Client: One histidine stands out at this site on ComK, the Staphylococcus competence protein, because it sits on a helix beside a patch of aromatic side chains. I have an antibody Fv directed there.

The target, possibly just one domain, is: MTPIAKLLYFKSVIGPENLTISQFTTHQFTYPSTINNTLHYFLETHQKSYTLQIKQARQILKIRKFVPIYVKKDIILFPLKTQRAPIQYYINAHMITGLKSQGPQTIIFFENGFHITN

The starting Fv is: VH: DVKLQESGGGLVQPGGSLKLSCAASGFTFSDYFMSWVRQTPEKRLEWVAYIFPSGKTTYYPDTVKGRFTISRDNAKNTLYLQMNSLKEDTAMYYCARGADFYISPLLFDVWGAGTTVTVSS VL: DIQMTQSPSSLSASLGGKVTITCKASQDIFFNVAWYQHKPGKGPRLLIHYGKTLQPGIPSRFSGSGSGRDYSFSISNLEPEDIATYYCLQYFGLATFGGGTKLEIK

Backbone model:
């Protein structure tokens, strides 16, 4: 029986060519585009649009910045960035199991034992 | 039944141009990354281009960048490769489909049988 | 660019035997390796992706293993139809192939 792939996060890789790591519970790969373009295509594969999802989330949550992106029941993507940098991650909140403070940083834990440091 | 069929190969002189086509059937063409991959006379496989489902974004290795242009016509389910300024480009050229997004669009899961390009004076 | 060093370049084995082909990446590729079978006159056939996952319809006598930079592909119970050239591919970054391994059965 093959384990079902569940999205954990998209991570921006800055370099001469913009790449996005797509991390799943079962595997990871590199998508050959910026994190924003990757998100837009991911939404399109779920018959969603970035502009509409942002508009709906702003109306429901009454916020203007760091707006979460609803994709489907088990995929809600939150943008993460450090300081004045571009967005570094879109993380799937559904897969988060815990948070831990470590000095000025936060460690985000996922269901499958993966973690990232922000 | 997923099929890819290349055409347009042939003999061309150095410095010349050639356009390859690939007809796709049996799947929703507009949902997939598509690629061209070639096999050299030395039997090495080399990726030569990727194109996004929309056709708006493309990628090339340095060996062909500026000389080759990948394009697609989603209404005709056809992939193209325009090759200009031909030089050490003799190879069998394959049309290839990227895998599903959840596996990886950079993995080639379906290939055609290829079309031969020979650059010779 | 991520380079894939495949070995051996050729090998010969007996029917019913086992062979192993290796590929070493120039950096970690996080299991993003595929193995292809290529016969003259046909397009390459995907056998294994993500290190060890068999494509539908591929017999279990084909197998993959490895991690990090070092990956292996094995064929057990060799059959006459296994005569082909085999290639690894990394797809963690923009695609690069190993140099190929020509398999002959004696």
């Amino acid at each position: 029986m093959t384990p079902i792939a569940k999205l954990l996060y998209f991570k921006s890789v800055i370099g001469p060519e913009n790449l996005t790591i797509s991390q799943f519970t079962t595997h990871q790969f590199t998508y050959p585009s910026t994190i924003n373009n990757t998100l837009h295509y991911f939404l399109e594969t779920h018959q969603k649009s970035y502009t509409l999802q942002i508009k709906q989330a702003r109306q429901i949550l009454k916020i203007r910045k760091f707006v979460p992106i609803y994709v489907k029941k088990d995929i809600i993507l939150f943008p993460l960035k450090t300081q004045r940098a571009p967005i570094q991650y879109y993380i799937n909140a559904h897969m988060i199991t815990g948070l831990k403070s470590q000095g000025p940083q936060t460690i985000i834990f996922f269901e499958n034992g993966f973690h990232i440091t922000n | 039944d997923v099929k890819l069929q290349e055409s347009g190969g042939g003999l061309v002189q150095p410095g010349g141009s050639l356009k390859l086509s690939c007809a796709a059937s049996g799947f929703t063409f507009s949902d997939y990354f598509m690629s061209w991959v070639r096999q050299t006379p030395e039997k090495r496989l080399e990726w030569v281009a990727y194109i996004f489902p929309s056709g708006k974004t493309t990628y090339y290795p340095d060996t062909v960048k500026g000389r080759f242009t990948i394009s697609r016509d989603n209404a005709k389910n056809t992939l193209y490769l325009q090759m200009n300024s031909l030089k050490e480009d003799t190879a069998m050229y394959y049309c290839a489909r990227g895998a599903d997004f959840y596996i990886s669009p950079l993995l080639f899961d379906v290939w055609g049988a290829g079309t031969t390009v020979t650059v010779s004076s | 660019d991520i380079q894939m060093t495949q070995s051996p370049s050729s090998l010969s084995a007996s029917l019913g035997g086992k062979v192993t082909i290796t590929c070493k990446a120039s950096q970690d590729i996080f299991f993003n390796v595929a193995w292809y079978q290529h016969k003259p006159g046909k397009g390459p056939r995907l056998l294994i992706h993500y290190g060890k996952t068999l494509q539908p319809g591929i017999p279990s006598r084909f197998s993959g293993s490895g991690s990090g930079r070092d990956y292996s592909f094995s064929i057990s119970n060799l059959e006459p139809e296994d005569i082909a050239t085999y290639y690894c591919l990394q797809y963690f970054g923009l695609a690069t192939f190993g140099g190929g391994t020509k398999l002959e059965i004696k």

Consultant: That is His46. Every structure and outcome here is computed rather than measured, with each effect taken from comparing predicted interfaces. H: and L: mark the antibody's heavy and light chains, numbered sequentially along each, and unprefixed residues belong to the target.

At the start, CDR-H3 lies against Phe10, Phe24, Phe29, Tyr31, Phe42 and His46. The other heavy loops gather around Pro32, and the light chain follows Thr26 to Thr30.

Client: What does L:p.Phe30Asp do in CDR-L1?

Consultant: It ranks worse than the starting design. L:Phe30 rests against Gln28, whereas with aspartate the model cannot place the antibody reliably. A small, charged side chain is probably a poor substitute for that broad ring.

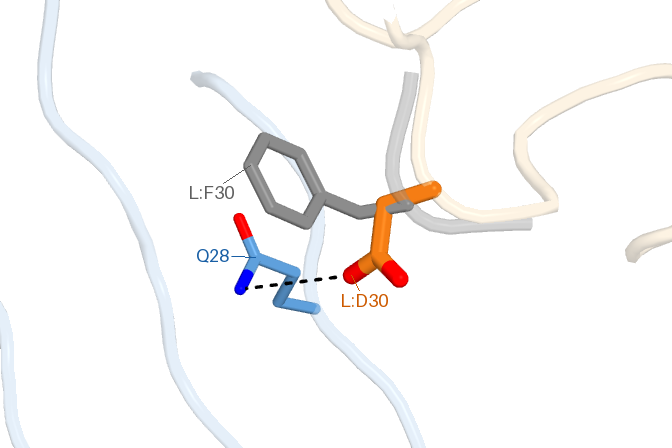
L:p.Phe30Asp beside Gln28, with the old side chain in gray, the new one in orange and target residues in blue. Throughout, dashed lines are the polar contacts of just the one model drawn; some don't hold up in repeat predictions, and the text doesn't count them.

Client: And H:p.Phe33Gln, in CDR-H1?

Consultant: This mutant scores above the starting design and becomes the current lead. The phenylalanine lies against Tyr31 and Pro32. Glutamine keeps Tyr31 and trades Pro32 for Tyr41, while H:Phe52 picks up a contact with Asn37. A slimmer, flexible, polar side chain may fit better by the two tyrosines.

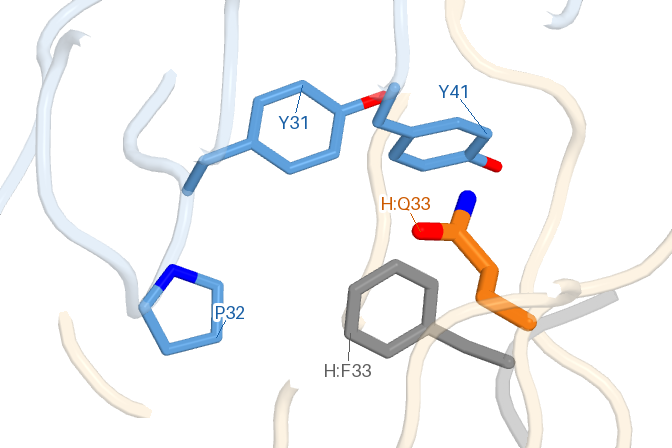
H:p.Phe33Gln with Tyr31, Pro32 and Tyr41.

Client: How does H:p.Tyr102Phe fare in CDR-H3?

Consultant: Far below the current lead. H:Tyr102 nestles against Phe24, Phe42 and His46, and it hydrogen-bonds to His46 and, through its backbone, to His27. The mutant has no dependable binding pose. Since only the hydroxyl is removed, the bond to His46 is the likely missing piece.

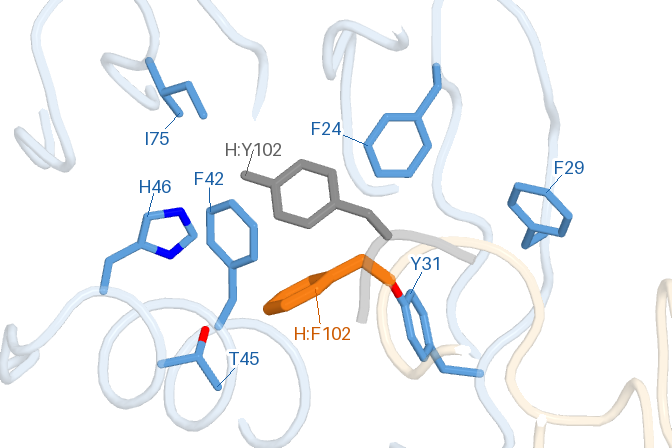
H:p.Tyr102Phe among target residues including Phe24, Phe42 and His46.

Client: What about H:p.Ser104Met, in the same loop?

Consultant: It ranks far worse. The serine sits against Phe29, and with methionine the predicted complex is too uncertain to interpret. Methionine often suits an aromatic neighbor, so I suspect there is no room for its length.

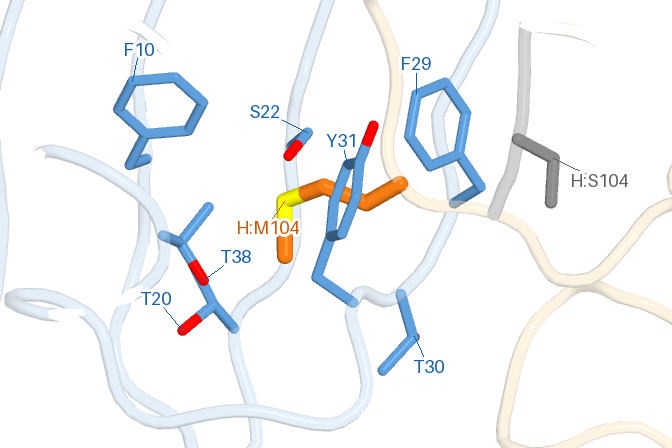
H:p.Ser104Met laid onto the earlier design's pose, near Phe29, Thr30 and Tyr31.

Client: Suppose the mutation is H:p.Tyr102Trp.

Consultant: Then the design scores far below the current lead. No reliable arrangement replaces the tyrosine's contacts with Phe24, Phe42 and His46. Tryptophan can donate a hydrogen bond, but its ring is bulkier and its donor lies elsewhere, which plausibly spoils the fit.

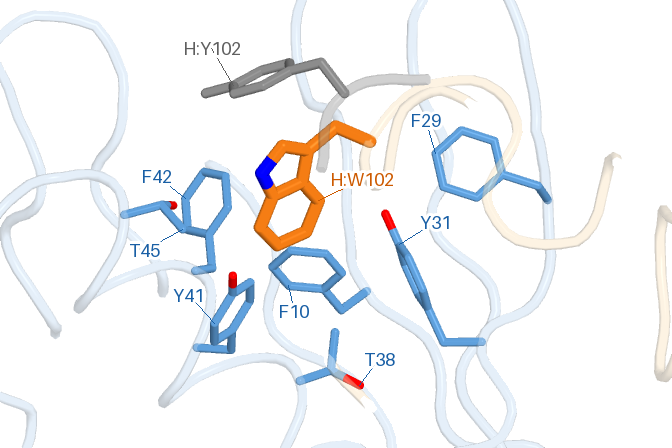
H:p.Tyr102Trp with nearby target residues including Phe29, Tyr41 and Phe42.

Client: Where does H:p.Ser104Tyr land?

Consultant: Far below the current lead as well. A ring might in principle stack on Phe29, where the serine rests, but the model finds no convincing placement. Methionine and tyrosine differ in chemistry and are both much larger than serine, which points to crowding.

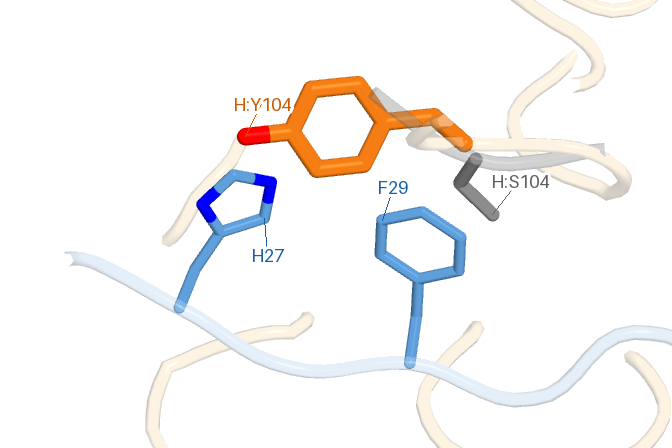
H:p.Ser104Tyr laid onto the earlier design's pose, beside His27 and Phe29.

Client: What happens with H:p.Phe52His, in CDR-H2?

Consultant: The mutant ranks far worse. In the current lead, H:Phe52 leans on Asn37 and Tyr41, and histidine leaves the docking uncertain. Its smaller, more polar ring may give up packing on that helix without reaching a new partner.

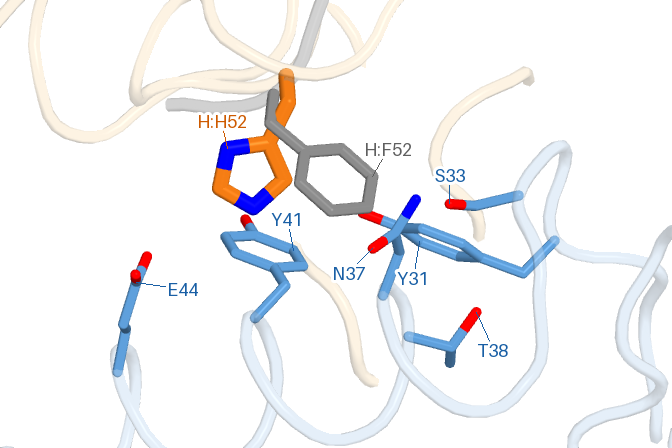
H:p.Phe52His near Asn37, Tyr41 and Glu44.

Client: And H:p.Tyr59Trp, further along CDR-H2?

Consultant: It ranks about level, so the current lead stays. H:Tyr59 hydrogen-bonds to Glu17 and touches Pro32, while tryptophan makes no consistent contact with the target. Losing both at no clear cost suggests that this position contributes little.

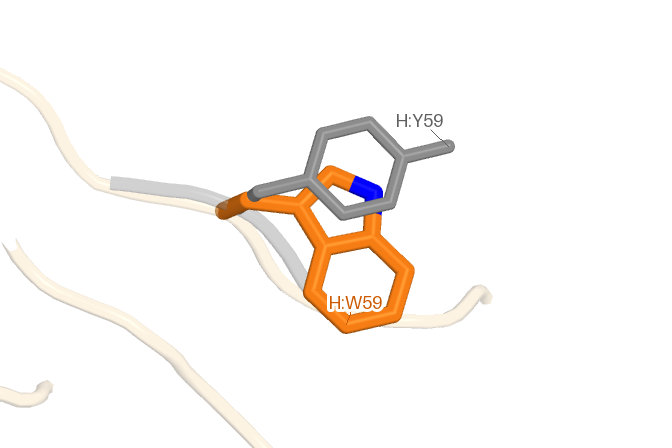
H:p.Tyr59Trp with the old binder laid onto the new pose and no target residue close enough to be drawn.

Client: What do the predictions make of H:p.Phe52Arg?

Consultant: It ranks better and takes over as the current lead, keeping H:Gln33. Where phenylalanine touches Asn37 and Tyr41, arginine still lies against Tyr41 and adds a salt bridge to Glu44. The likely advantage is a long side chain that can cover the ring and carry a positive charge to the acid. Histidine is short and mostly uncharged, so it would struggle to do the same.

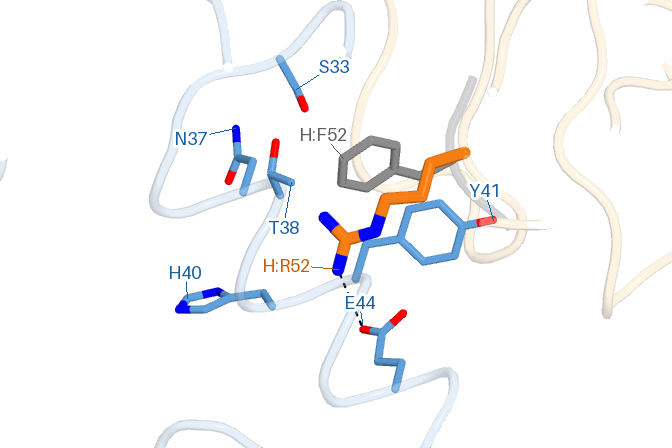
H:p.Phe52Arg with Asn37, Tyr41 and Glu44.

Client: How about L:p.Tyr50His + L:p.Gly93Ser, in CDR-L2 and CDR-L3?

Consultant: Together they score above the current lead, and both are carried forward. L:His50 does what the tyrosine does, hydrogen-bonding to the backbone of Thr26 and resting against His27. L:Gly93 only grazes Thr30, whereas serine hydrogen-bonds to it. That bond is a plausible source of the gain, though this mutant alone cannot separate the two mutations.

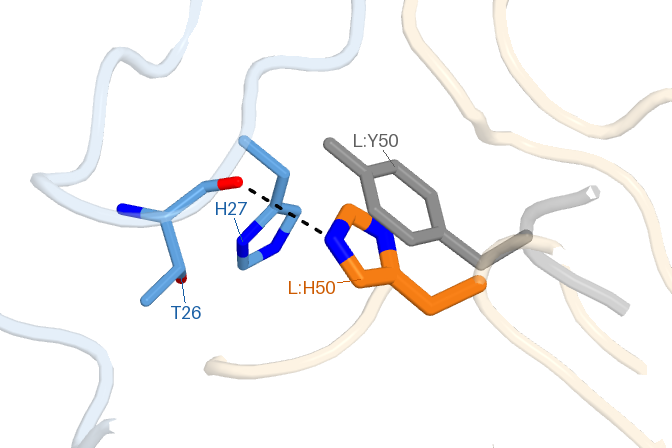
L:p.Tyr50His beside Thr26 and His27.

Client: What comes of H:p.Tyr102Arg?

Consultant: It falls far below the current lead. The tyrosine's packing and hydrogen bonds give way to a complex the model cannot settle. Arginine has donors to offer, but it would bring a charge between Phe24 and Phe42, a largely nonpolar spot that probably prefers a neutral ring.

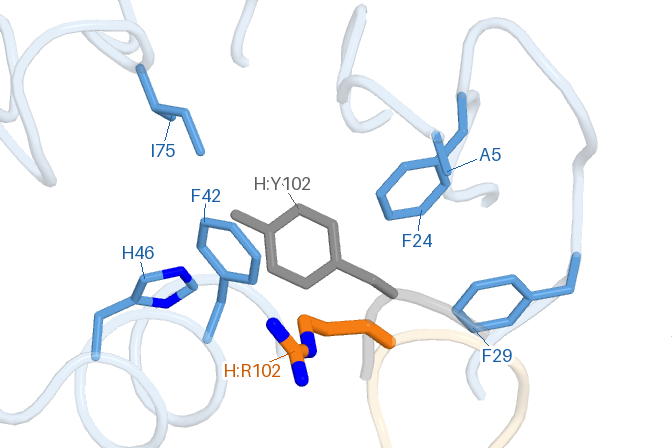
H:p.Tyr102Arg among target residues including Phe24, Phe42 and His46.

Client: And H:p.Tyr102Phe on the current lead, with H:Arg52 and the light-chain mutations present?

Consultant: It again ranks far worse, with no trustworthy pose. The gains elsewhere do not make up for the missing hydroxyl, which strengthens the inference that the bond to His46 helps anchor the loop.

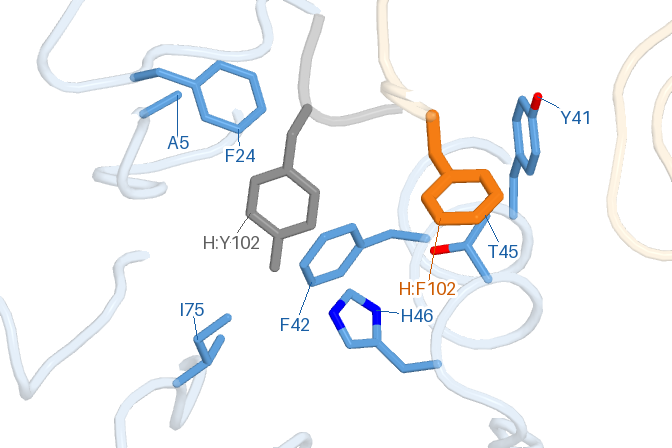
H:p.Tyr102Phe laid onto the earlier design's pose, near Phe24, Phe42 and His46.

Client: What if L:p.His50Tyr restores the original residue there?

Consultant: The ranking is essentially unchanged, and the current lead keeps L:His50. Either ring bonds to the backbone of Thr26 and lies against His27. The mutant also shows H:Gln33 touching Tyr41, with no evident benefit. Because L:Ser93 is present in both designs, this comparison suggests that the serine accounts for the pair's gain.

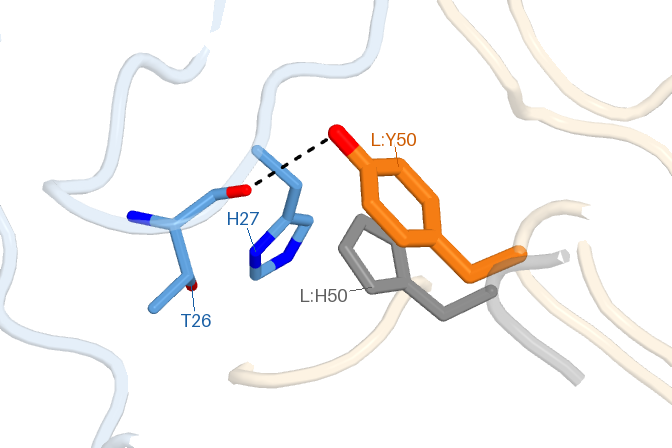
L:p.His50Tyr beside Thr26 and His27.

Client: How does H:p.Thr57Tyr do in CDR-H2?

Consultant: It scores below the current lead. The threonine has no lasting contact with the target, while tyrosine hydrogen-bonds to the backbone of Pro32 and presses on Pro32 and Ser33. H:Gln33 also gains contact with Tyr41. However, H:Leu106 loses Pro32, L:His50 loses its bond to the Thr26 backbone, and L:Ser93 loses its bond to Thr30. The large ring appears to shift the antibody, costing more elsewhere than it gains locally.

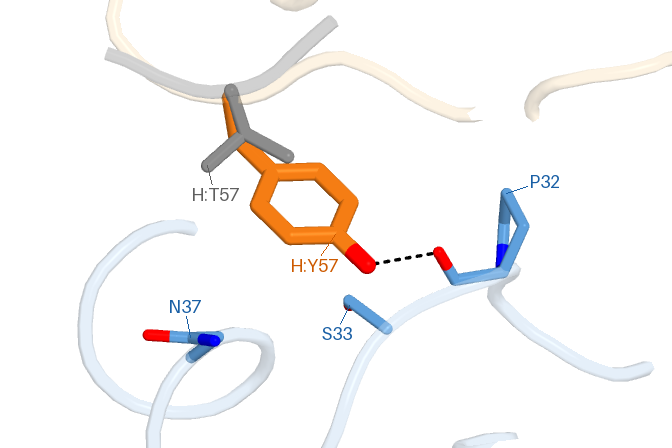
H:p.Thr57Tyr with Pro32, Ser33 and Asn37.

Client: Which design is best overall?

Consultant: The one carrying H:p.Phe33Gln + H:p.Phe52Arg + L:p.Tyr50His + L:p.Gly93Ser. It ranks far better than the start, although its predicted interface is only moderately confident and real binding is unknown. In this model, H:Gln33 hydrogen-bonds to Tyr31, and H:Arg52 also bonds to the backbone of Asn37.

Its sequence is: VH: DVKLQESGGGLVQPGGSLKLSCAASGFTFSDYQMSWVRQTPEKRLEWVAYIRPSGKTTYYPDTVKGRFTISRDNAKNTLYLQMNSLKEDTAMYYCARGADFYISPLLFDVWGAGTTVTVSS VL: DIQMTQSPSSLSASLGGKVTITCKASQDIFFNVAWYQHKPGKGPRLLIHHGKTLQPGIPSRFSGSGSGRDYSFSISNLEPEDIATYYCLQYFSLATFGGGTKLEIK

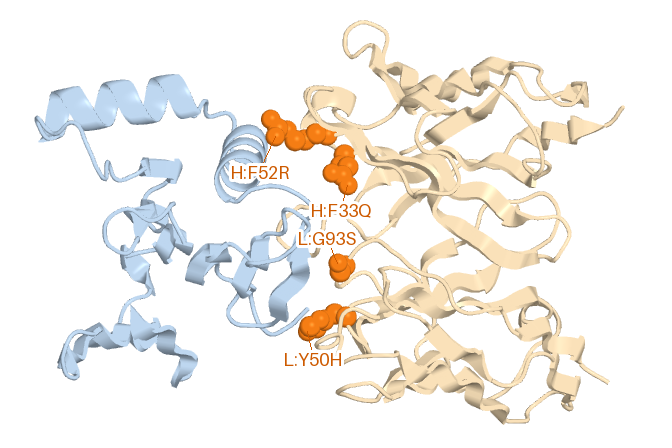
The whole final complex, with the target in pale blue, the binder in pale orange and side chains that differ from the start as orange spheres.

Client: So what does this target want from a binder?

Consultant: The predictions favor a closely fitted CDR-H3 on the aromatic patch. That means tyrosine at H:102, packed against Phe24 and Phe42 and bonded to His46, and a small residue like serine at H:104 against Phe29. H:Phe101 and H:Pro105 cover more of the patch, though no mutant tests them.

Around that core, they favor polar side chains with specific partners: arginine at H:52 for Tyr41 and Glu44, glutamine at H:33 for Tyr31, and serine at L:93 for Thr30. Phenylalanine is preferred to aspartate at L:30, against Gln28. Histidine and tyrosine serve about equally at L:50, as do tyrosine and tryptophan at H:59.

They disfavor phenylalanine, tryptophan or arginine at H:102, bulk at H:104, histidine at H:52, and tyrosine at H:57, where new contacts come at the expense of existing ones.